# Fitting an antibody to SH3BGRL

A tyrosine sat in a loop of the human adapter protein SH3BGRL, near a helix rich in charged side chains. We will follow an antibody Fv as a script mutated it against this target. Every structure and binding effect here was predicted by computer, not measured.

Target: VIRVYIASSSGSTAIKKKQQDVLGFLEANKIGFEEKDIAANEENRKWMRENVPENSRPATGYPLPPQIFNESQYRGDYDAFFEARENNAVYAFLGLTAPPGSKEAEVQAKQQA

Starting antibody: VH: EVQLVESGAEVKKPGSSVKVSCKASGGTFSSYAISWVRQAPGQGPEWMGGIDPILGIAKYAPKFQGRVTITADDFAGTVYMELSSLRSEDTAMYYCARDSSGWYEFDYWGKGTTVTVSS VL: QSVLTQPPSVSAAPGQKVTISCSGSSSNIGNNYVSWYQQLPGTAPKLLIYENNKRPSGIPDRFSGSKSGTSATLGITGLQTGDEANYYCGTWDSSLSAYEVFGGGTKLTVL

This is the structural model for those sequences.
Amino acid sequence: VIRVYIASSSGSTAIKKKQQDVLGFLEANKIGFEEKDIAANEENRKWMRENVPENSRPATGYPLPPQIFNESQYRGDYDAFFEARENNAVYAFLGLTAPPGSKEAEVQAKQQA
Amino acid sequence: EVQLVESGAEVKKPGSSVKVSCKASGGTFSSYAISWVRQAPGQGPEWMGGIDPILGIAKYAPKFQGRVTITADDFAGTVYMELSSLRSEDTAMYYCARDSSGWYEFDYWGKGTTVTVSS
Amino acid sequence: QSVLTQPPSVSAAPGQKVTISCSGSSSNIGNNYVSWYQQLPGTAPKLLIYENNKRPSGIPDRFSGSKSGTSATLGITGLQTGDEANYYCGTWDSSLSAYEVFGGGTKLTVL
């Protein structure tokens, strides 16, 4: 299952917009996911910060929401999601098989051959 | 370069309140949690609470819940700590400290400001 | 008394090695990262070790950290007179009222 770590009470308009962009995309494409709120739930916050790989952490500060996982496997942040969407590679980015007949499924089929 | 500067030393009477400020410079203010840590003479540090602008929350140690309020002014780049109902045991050095790892591991500290509570 | 227990003092000669222990519980050291701080007289604490065993930039490798179970250890080798200070451990306590806790401190004397 796709897990999206978010801060529901964030004081940052930019973070709120990025979170909604990710969640809205998943909903519109009927991709199953769980929201993991890191503002209200300290165990979610600890887990997210512990499980974002070191090479994906900022040089200063700590990883910003949204952060996207497939089960426990890290997939990326908003910028990685945005790049995957721009390249018709969101299902691959999420570690999922693209729907049959989609542009992304066509690309995946070619890479498998 | 990150710098944290607390407001000046204060002398207060028992029962009053104190509000100490911490101005952050040299970094992205909204990317970090800021905590207040105090240290009474001859004693170890004691975490009072902190505020995380990304999470949009403030959190307080149980000992100070109800007496401490921590707020931020993102425009001024400043975090405030207000401690009410002061008593002599509140006499201490008060530090603001920045957590760059997300695990309350404070890599930048202010020089501290003294609050003295005496009659 | 502090939630995290440290010996009140340790001493050793210049050039020697010393270790400073920090004992806690499963709700703090057992499940959360440990940090270590040096406090020279009249100064603010300075981060020596974060995430159990990592050093910030500028901290020499003669300072080391480790953790086993509910105990953490700060190691200092090649002791210098400038290492004379108070040392504190810190960690998150994830019990019901989740908050940061520090040890009561260890005074290091270099003789």

Antibody residues carry a VH or VL label, unlabelled residues belong to the target, and numbering is sequential along each chain. Each design was built on the baseline, the best so far, and its mutations were kept only if it came out ahead.

## Design 1: VH D52I and S101Y

The starting antibody had no reliable pose, so the partners of VH Asp52 and VH Ser101 were unknown. With isoleucine and tyrosine in their places, the design came out behind in the prediction. Its pose was also uncertain, leaving no contacts to explain why.

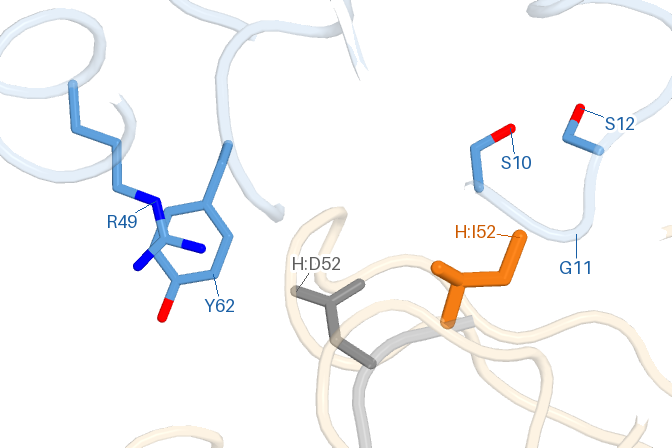
VH D52I, old side chain gray and new orange, with target residues Ser10, Gly11, Ser12, Arg49 and Tyr62 in blue. In every panel, a dashed line is a polar contact in that particular model; the description keeps to bonds found in a majority of the models.

## Design 2: VH S31N, VL N31D

VH Ser31 and VL Asn31 likewise had no known partners. The calculation favored their replacements, giving us a new baseline. VL Asp31 made a backbone hydrogen bond with Lys46, while VH Asn31 found no lasting contact. A negative charge near lysine may have helped, but neither mutation was tested alone.

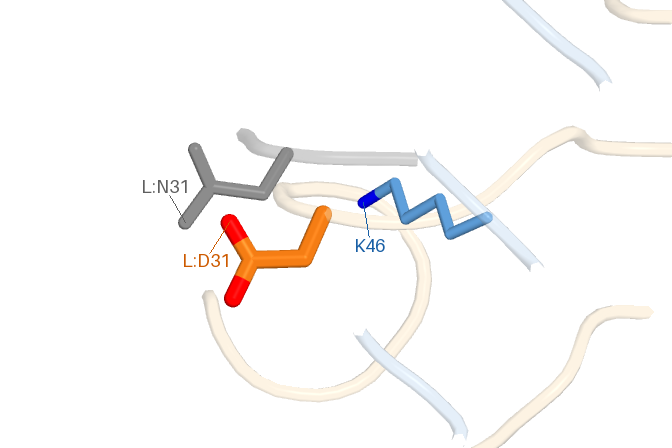
VL N31D with Lys46.

## Design 3: VH N31Y and P53S, VL Y33H

Of these residues, only VH Pro53 held the target, bonding backbone to backbone with Gly11. Predicted affinity hardly moved. VH Ser53 kept that bond, and VH Tyr31 hydrogen-bonded to the backbone from Thr60 to Tyr62. However, VH Ile54 and VH Leu55 lost packing, perhaps cancelling the gains.

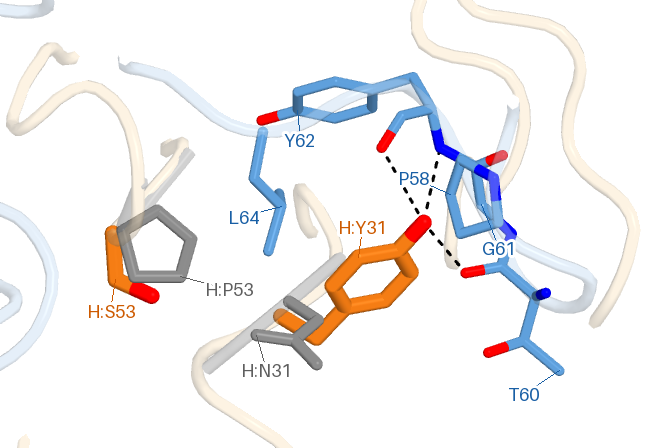
VH N31Y and P53S with Pro58, Thr60, Gly61, Tyr62 and Leu64.

## Design 4: VH I57M and S100R

VH Ile57 rested against Ala39, and VH Ser100 shared a backbone hydrogen bond with Tyr62. The longer replacements were about level by the score. Methionine also reached Ala40, while arginine bonded to the backbone of Ala59 and Gly61 instead of Tyr62, apparently an even trade.

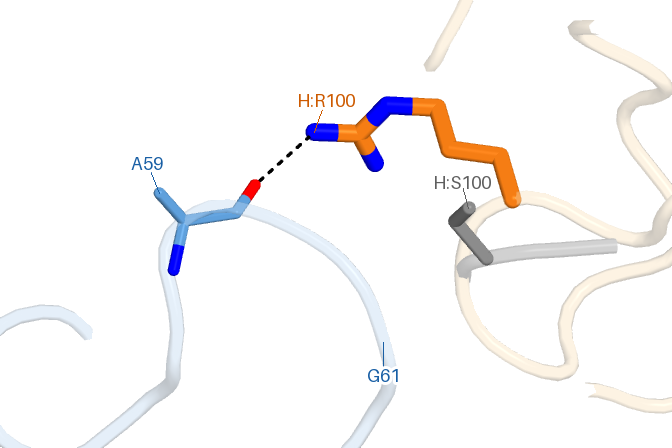
VH S100R with Ala59 and Gly61.

## Design 5: VH T28P, D52I and R98K, VL N32D

VH Asp52 had a salt bridge with Arg49 and a hydrogen bond to Tyr62. VL Asn32 grazed Lys46, and the other two lacked steady partners. This design came out slightly ahead in the prediction and became the baseline.

VH Ile52 now lay against Tyr62, and VL Asp32 brushed Lys46 and Arg49. Elsewhere, hydrogen bonds to Ser9 and Arg45 appeared while the Gly11 bond vanished. Hydrophobic contact with the tyrosine may have offset the lost salt bridge.

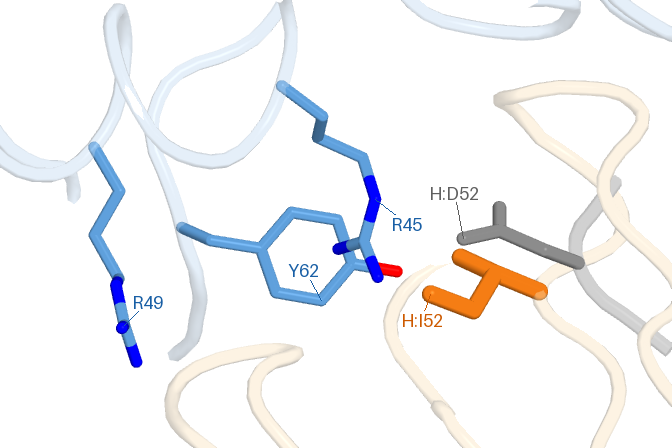
VH D52I with Arg45, Arg49 and Tyr62.

## Design 6: VH S100R

By now VH Ser100 only skimmed Gly61 and Tyr62. With arginine as the sole change, predicted affinity decreased. No dependable pose remained, so crowding by the larger side chain in this baseline was only a guess.

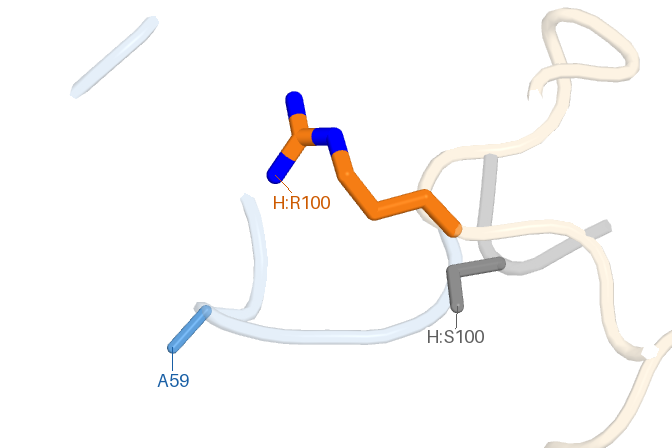
VH S100R with Ala59.

## Design 7: VH N31D

VH Asn31 lightly touched Thr60 and Tyr62. The calculation had no real preference between it and aspartate. VH Asp31 made a backbone hydrogen bond with Tyr62, but its charge found no partner, which may be why little changed.

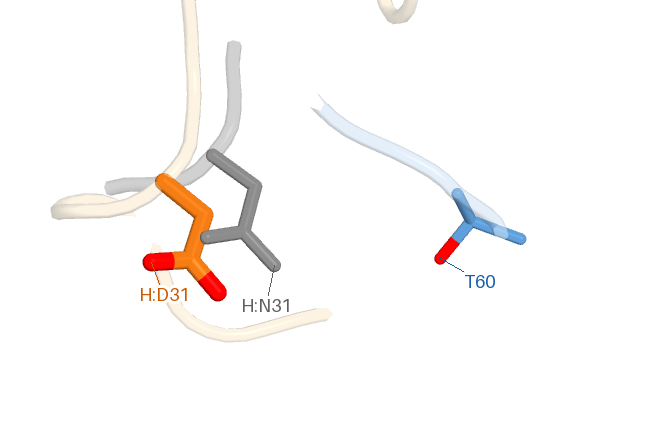
VH N31D with Thr60.

## Design 8: VL S94R and A98G

Neither VL Ser94 nor VL Ala98 engaged the target. Mutating both left predicted affinity about the same. VL Arg94 formed a salt bridge with Glu50 but pressed against the similarly charged Lys46, which lost its bonds to VL Asp31. One attraction seemingly replaced another.

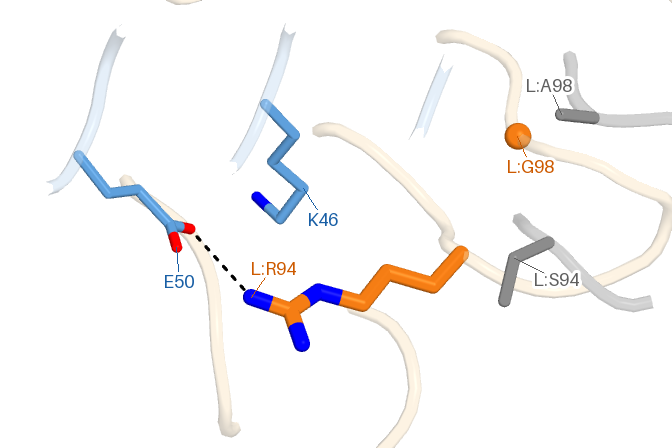
VL S94R and A98G with Lys46 and Glu50.

## Design 9: VH I52M, VL K54R

VH Ile52 leaned on Tyr62, and VL Lys54 formed a salt bridge with the target's Glu54. These two conservative mutations made the antibody far less likely to bind, by the model. Its pose became uncertain, so contacts could not tell us which was responsible.

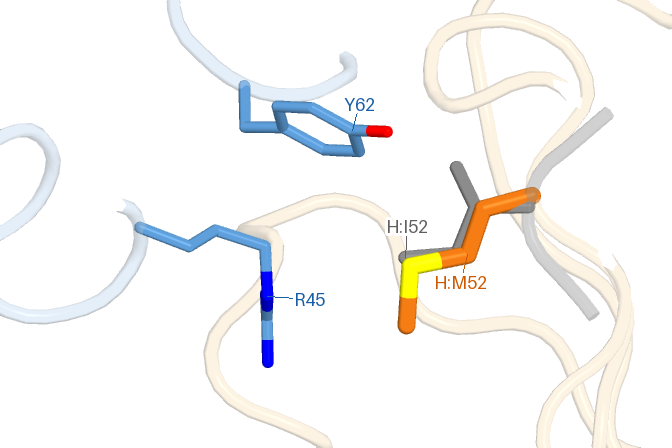
VH I52M with Arg45 and Tyr62.

## Design 10: VH S35H, I52M and A58T

Again VH Ile52 started against Tyr62, while VH Ser35 and VH Ala58 had no stable contacts. Predicted affinity increased, and all three mutations entered the baseline.

VH Met52 touched both Arg45 and Tyr62, and VH Asn31 bonded to the backbone of Thr60 and Tyr62. Methionine's flexible chain plausibly suited the space between arginine and tyrosine. Given design 9, though, any benefit seemed to depend on the accompanying mutations.

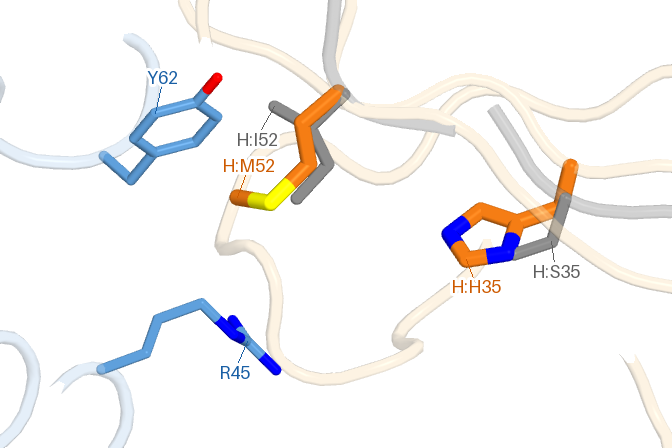
VH I52M and S35H with Arg45 and Tyr62.

## Design 11: VH N31H, M52W and I54K

VH Asn31 gripped the Tyr62 loop, VH Met52 lay against Arg45 and Tyr62, and VH Ile54 had a backbone bond with Ser10. Replacing all three was strongly disfavored by the calculation. No reliable pose survived. Bulky rings or the new charge may have spoiled a close fit.

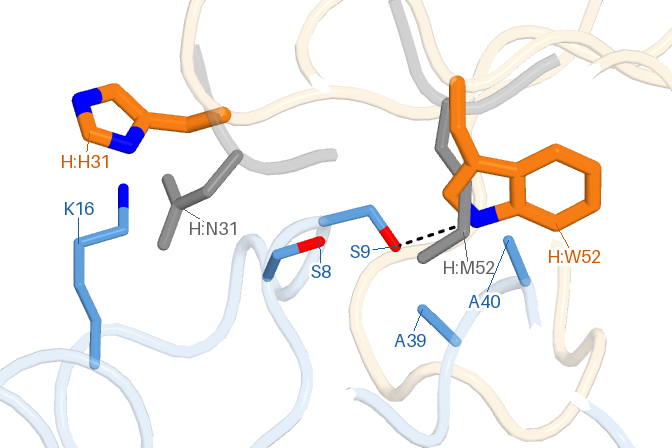
VH N31H and M52W, with the old binder overlaid on the new pose, beside Ser8, Ser9, Lys16, Ala39 and Ala40.

## Design 12: VH H35S

VH His35 had no steady partner on the target. Restoring serine produced a near tie in the prediction, so histidine stayed. Serine made no contact either, suggesting that this position contributed little to design 10.

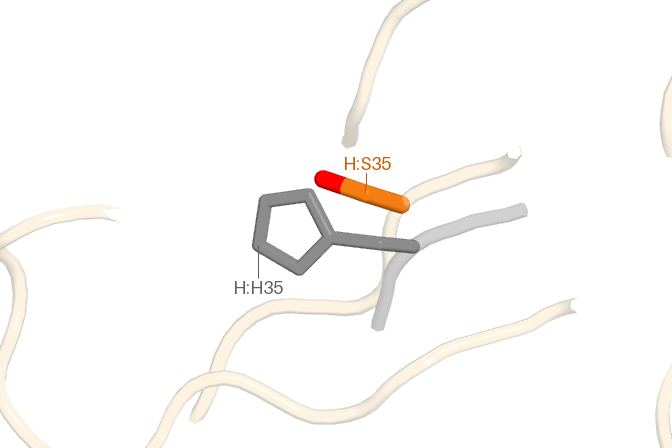
VH H35S, with no target residue near enough to draw.

## Design 13: VL S35Y, E51D and S94R

VL Glu51 just reached Arg49, while VL Ser35 and VL Ser94 were unengaged. The triple mutant was far superior by the score and became the baseline.

VL Asp51 formed a salt bridge with Arg49, which VL Tyr35 grazed. VL Arg94, still near Lys46, paired this time with Glu43. VL Tyr33 also bonded to Glu50, and VH Trp103 met Glu42. Better charge matching along the helix was a likely reason, with the shorter acid perhaps better placed, but no mutation was isolated.

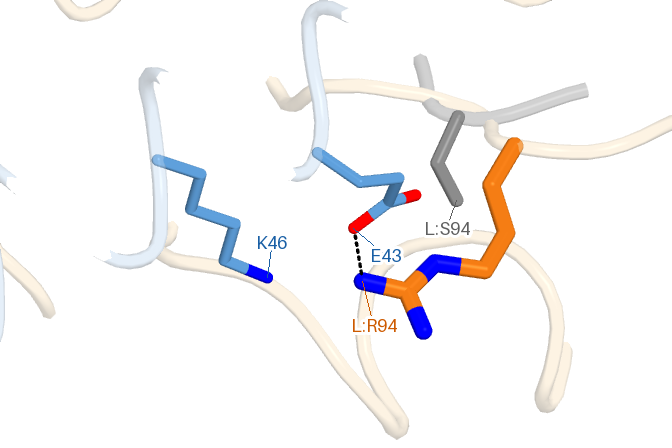
VL S94R with Glu43 and Lys46.

## Design 14: VH H35S, VL Y35S and K54R

VL Tyr35 brushed Arg49, whereas VH His35 and, by now, VL Lys54 had no steady contacts. The design was about as likely to bind as the baseline, by the model. Neither serine engaged, and VL Arg54 paired with Glu54. Unless those effects cancelled, VL Tyr35 mattered little.

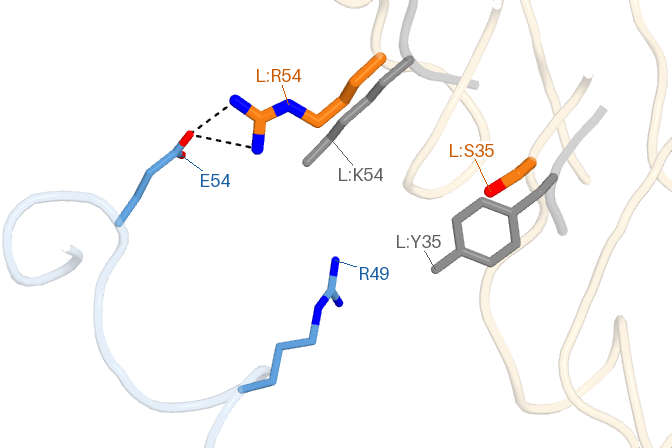
VL K54R and Y35S with Arg49 and Glu54.

## Design 15: VH G50S, VL K54R

Neither VH Gly50 nor VL Lys54 held the target. With serine and arginine there, the design fell slightly behind in the prediction. The Glu54 salt bridge appeared again, and VH Ser50 found no partner. The contacts did not explain the dip, although space at the glycine may have been tight.

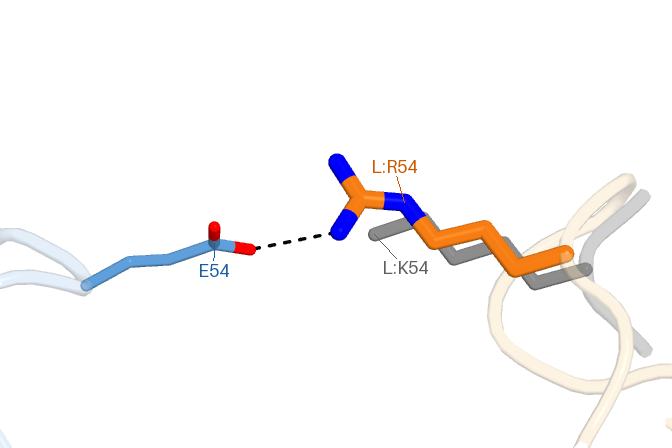
VL K54R with Glu54.

## Design 16: VH G50E, VL Y35S and K54R

Among these residues, only VL Tyr35 touched the target, faintly, at Arg49. Predicted affinity decreased sharply. VH Glu50 gained a salt bridge with Arg45, but that arginine lost its bond to VH Gly102 and sat near the positive VH Lys59. VH Trp103 also left Glu42.

Both VL mutations had been tolerated in design 14, so glutamate was the likely cause. Its salt bridge apparently came at the expense of the surrounding fit.

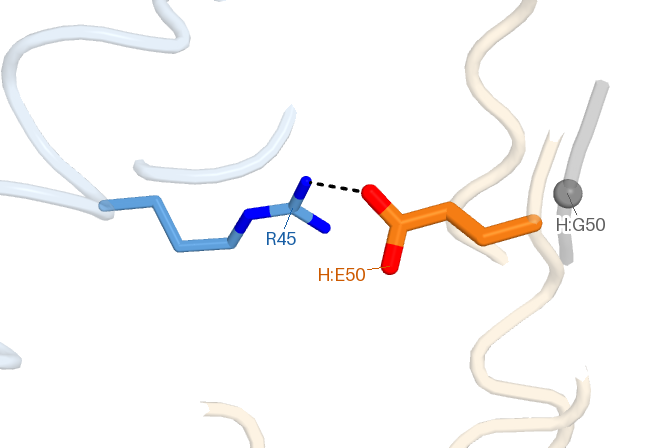
VH G50E with Arg45.

## Design 17: VL Y35S, K54R and A98G

VL Tyr35 again began at the edge of Arg49, with VL Lys54 and VL Ala98 free of the target. The calculation rated this design about equal to the baseline. VL Arg54 merely skimmed Glu54 and the two small residues made no lasting contact, consistent with peripheral positions.

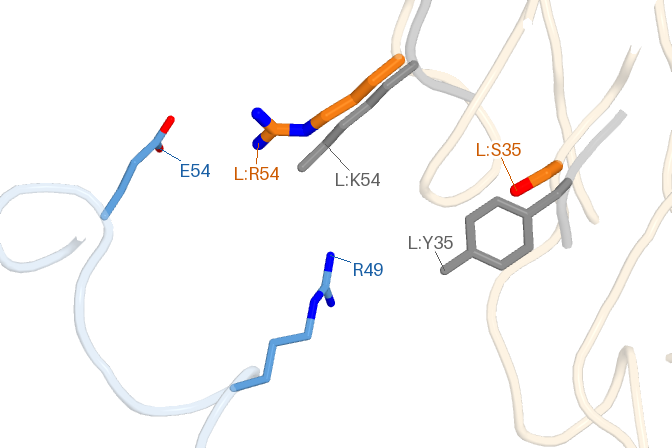
VL K54R and Y35S with Arg49 and Glu54.

## The resulting antibody

Design 13 was the best overall, far ahead of the start in the prediction and with a confidently modelled interface. It carried VH T28P, S31N, S35H, D52M, A58T and R98K, together with VL N31D, N32D, S35Y, E51D and S94R.

Final antibody: VH: EVQLVESGAEVKKPGSSVKVSCKASGGPFSNYAIHWVRQAPGQGPEWMGGIMPILGITKYAPKFQGRVTITADDFAGTVYMELSSLRSEDTAMYYCAKDSSGWYEFDYWGKGTTVTVSS VL: QSVLTQPPSVSAAPGQKVTISCSGSSSNIGDDYVYWYQQLPGTAPKLLIYDNNKRPSGIPDRFSGSKSGTSATLGITGLQTGDEANYYCGTWDRSLSAYEVFGGGTKLTVL

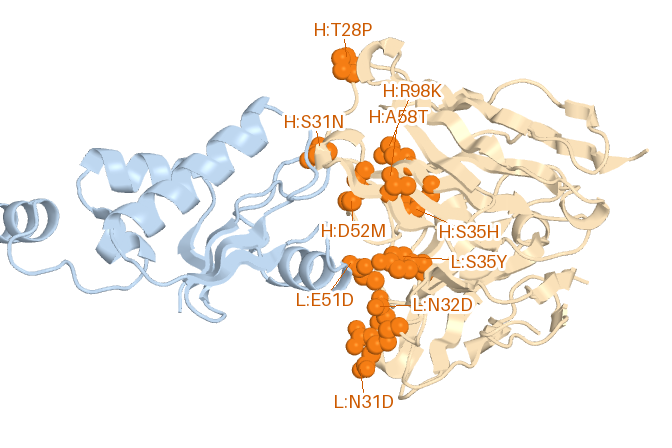
The whole final complex, target pale blue and antibody pale orange, with side chains that differ from the start as orange spheres.

## What the target wanted

Around Tyr62, the predictions favored nonpolar side chains of moderate size. VH Met52 and VH Leu55 met the tyrosine, while VH Ile54 and VH Ile57 covered Ile15, Ile38 and Ala39. A small polar residue at VH 31 bonded to the tyrosine's loop, and backbone hydrogen bonds anchored CDR-H2 to Ser9 and Ser10.

Along the helix, they favored complementary charges around VH Trp103, which lay across Glu42, Arg45, Lys46 and Arg49. Aspartates at VL 31, 32 and 51 faced Lys46 and Arg49. VH Lys59 and VL Arg94 answered Glu42 and Glu43, and VL Tyr33 bonded to Glu50.

The predictions argued against replacing VH Gly50, especially with glutamate, and against adding bulk and charge together at VH 31, 52 and 54. Arginine at VH 100 or VL 54 never appeared in an improved design. A new salt bridge was not enough for the model, and seemed to pay only when the neighboring contacts held.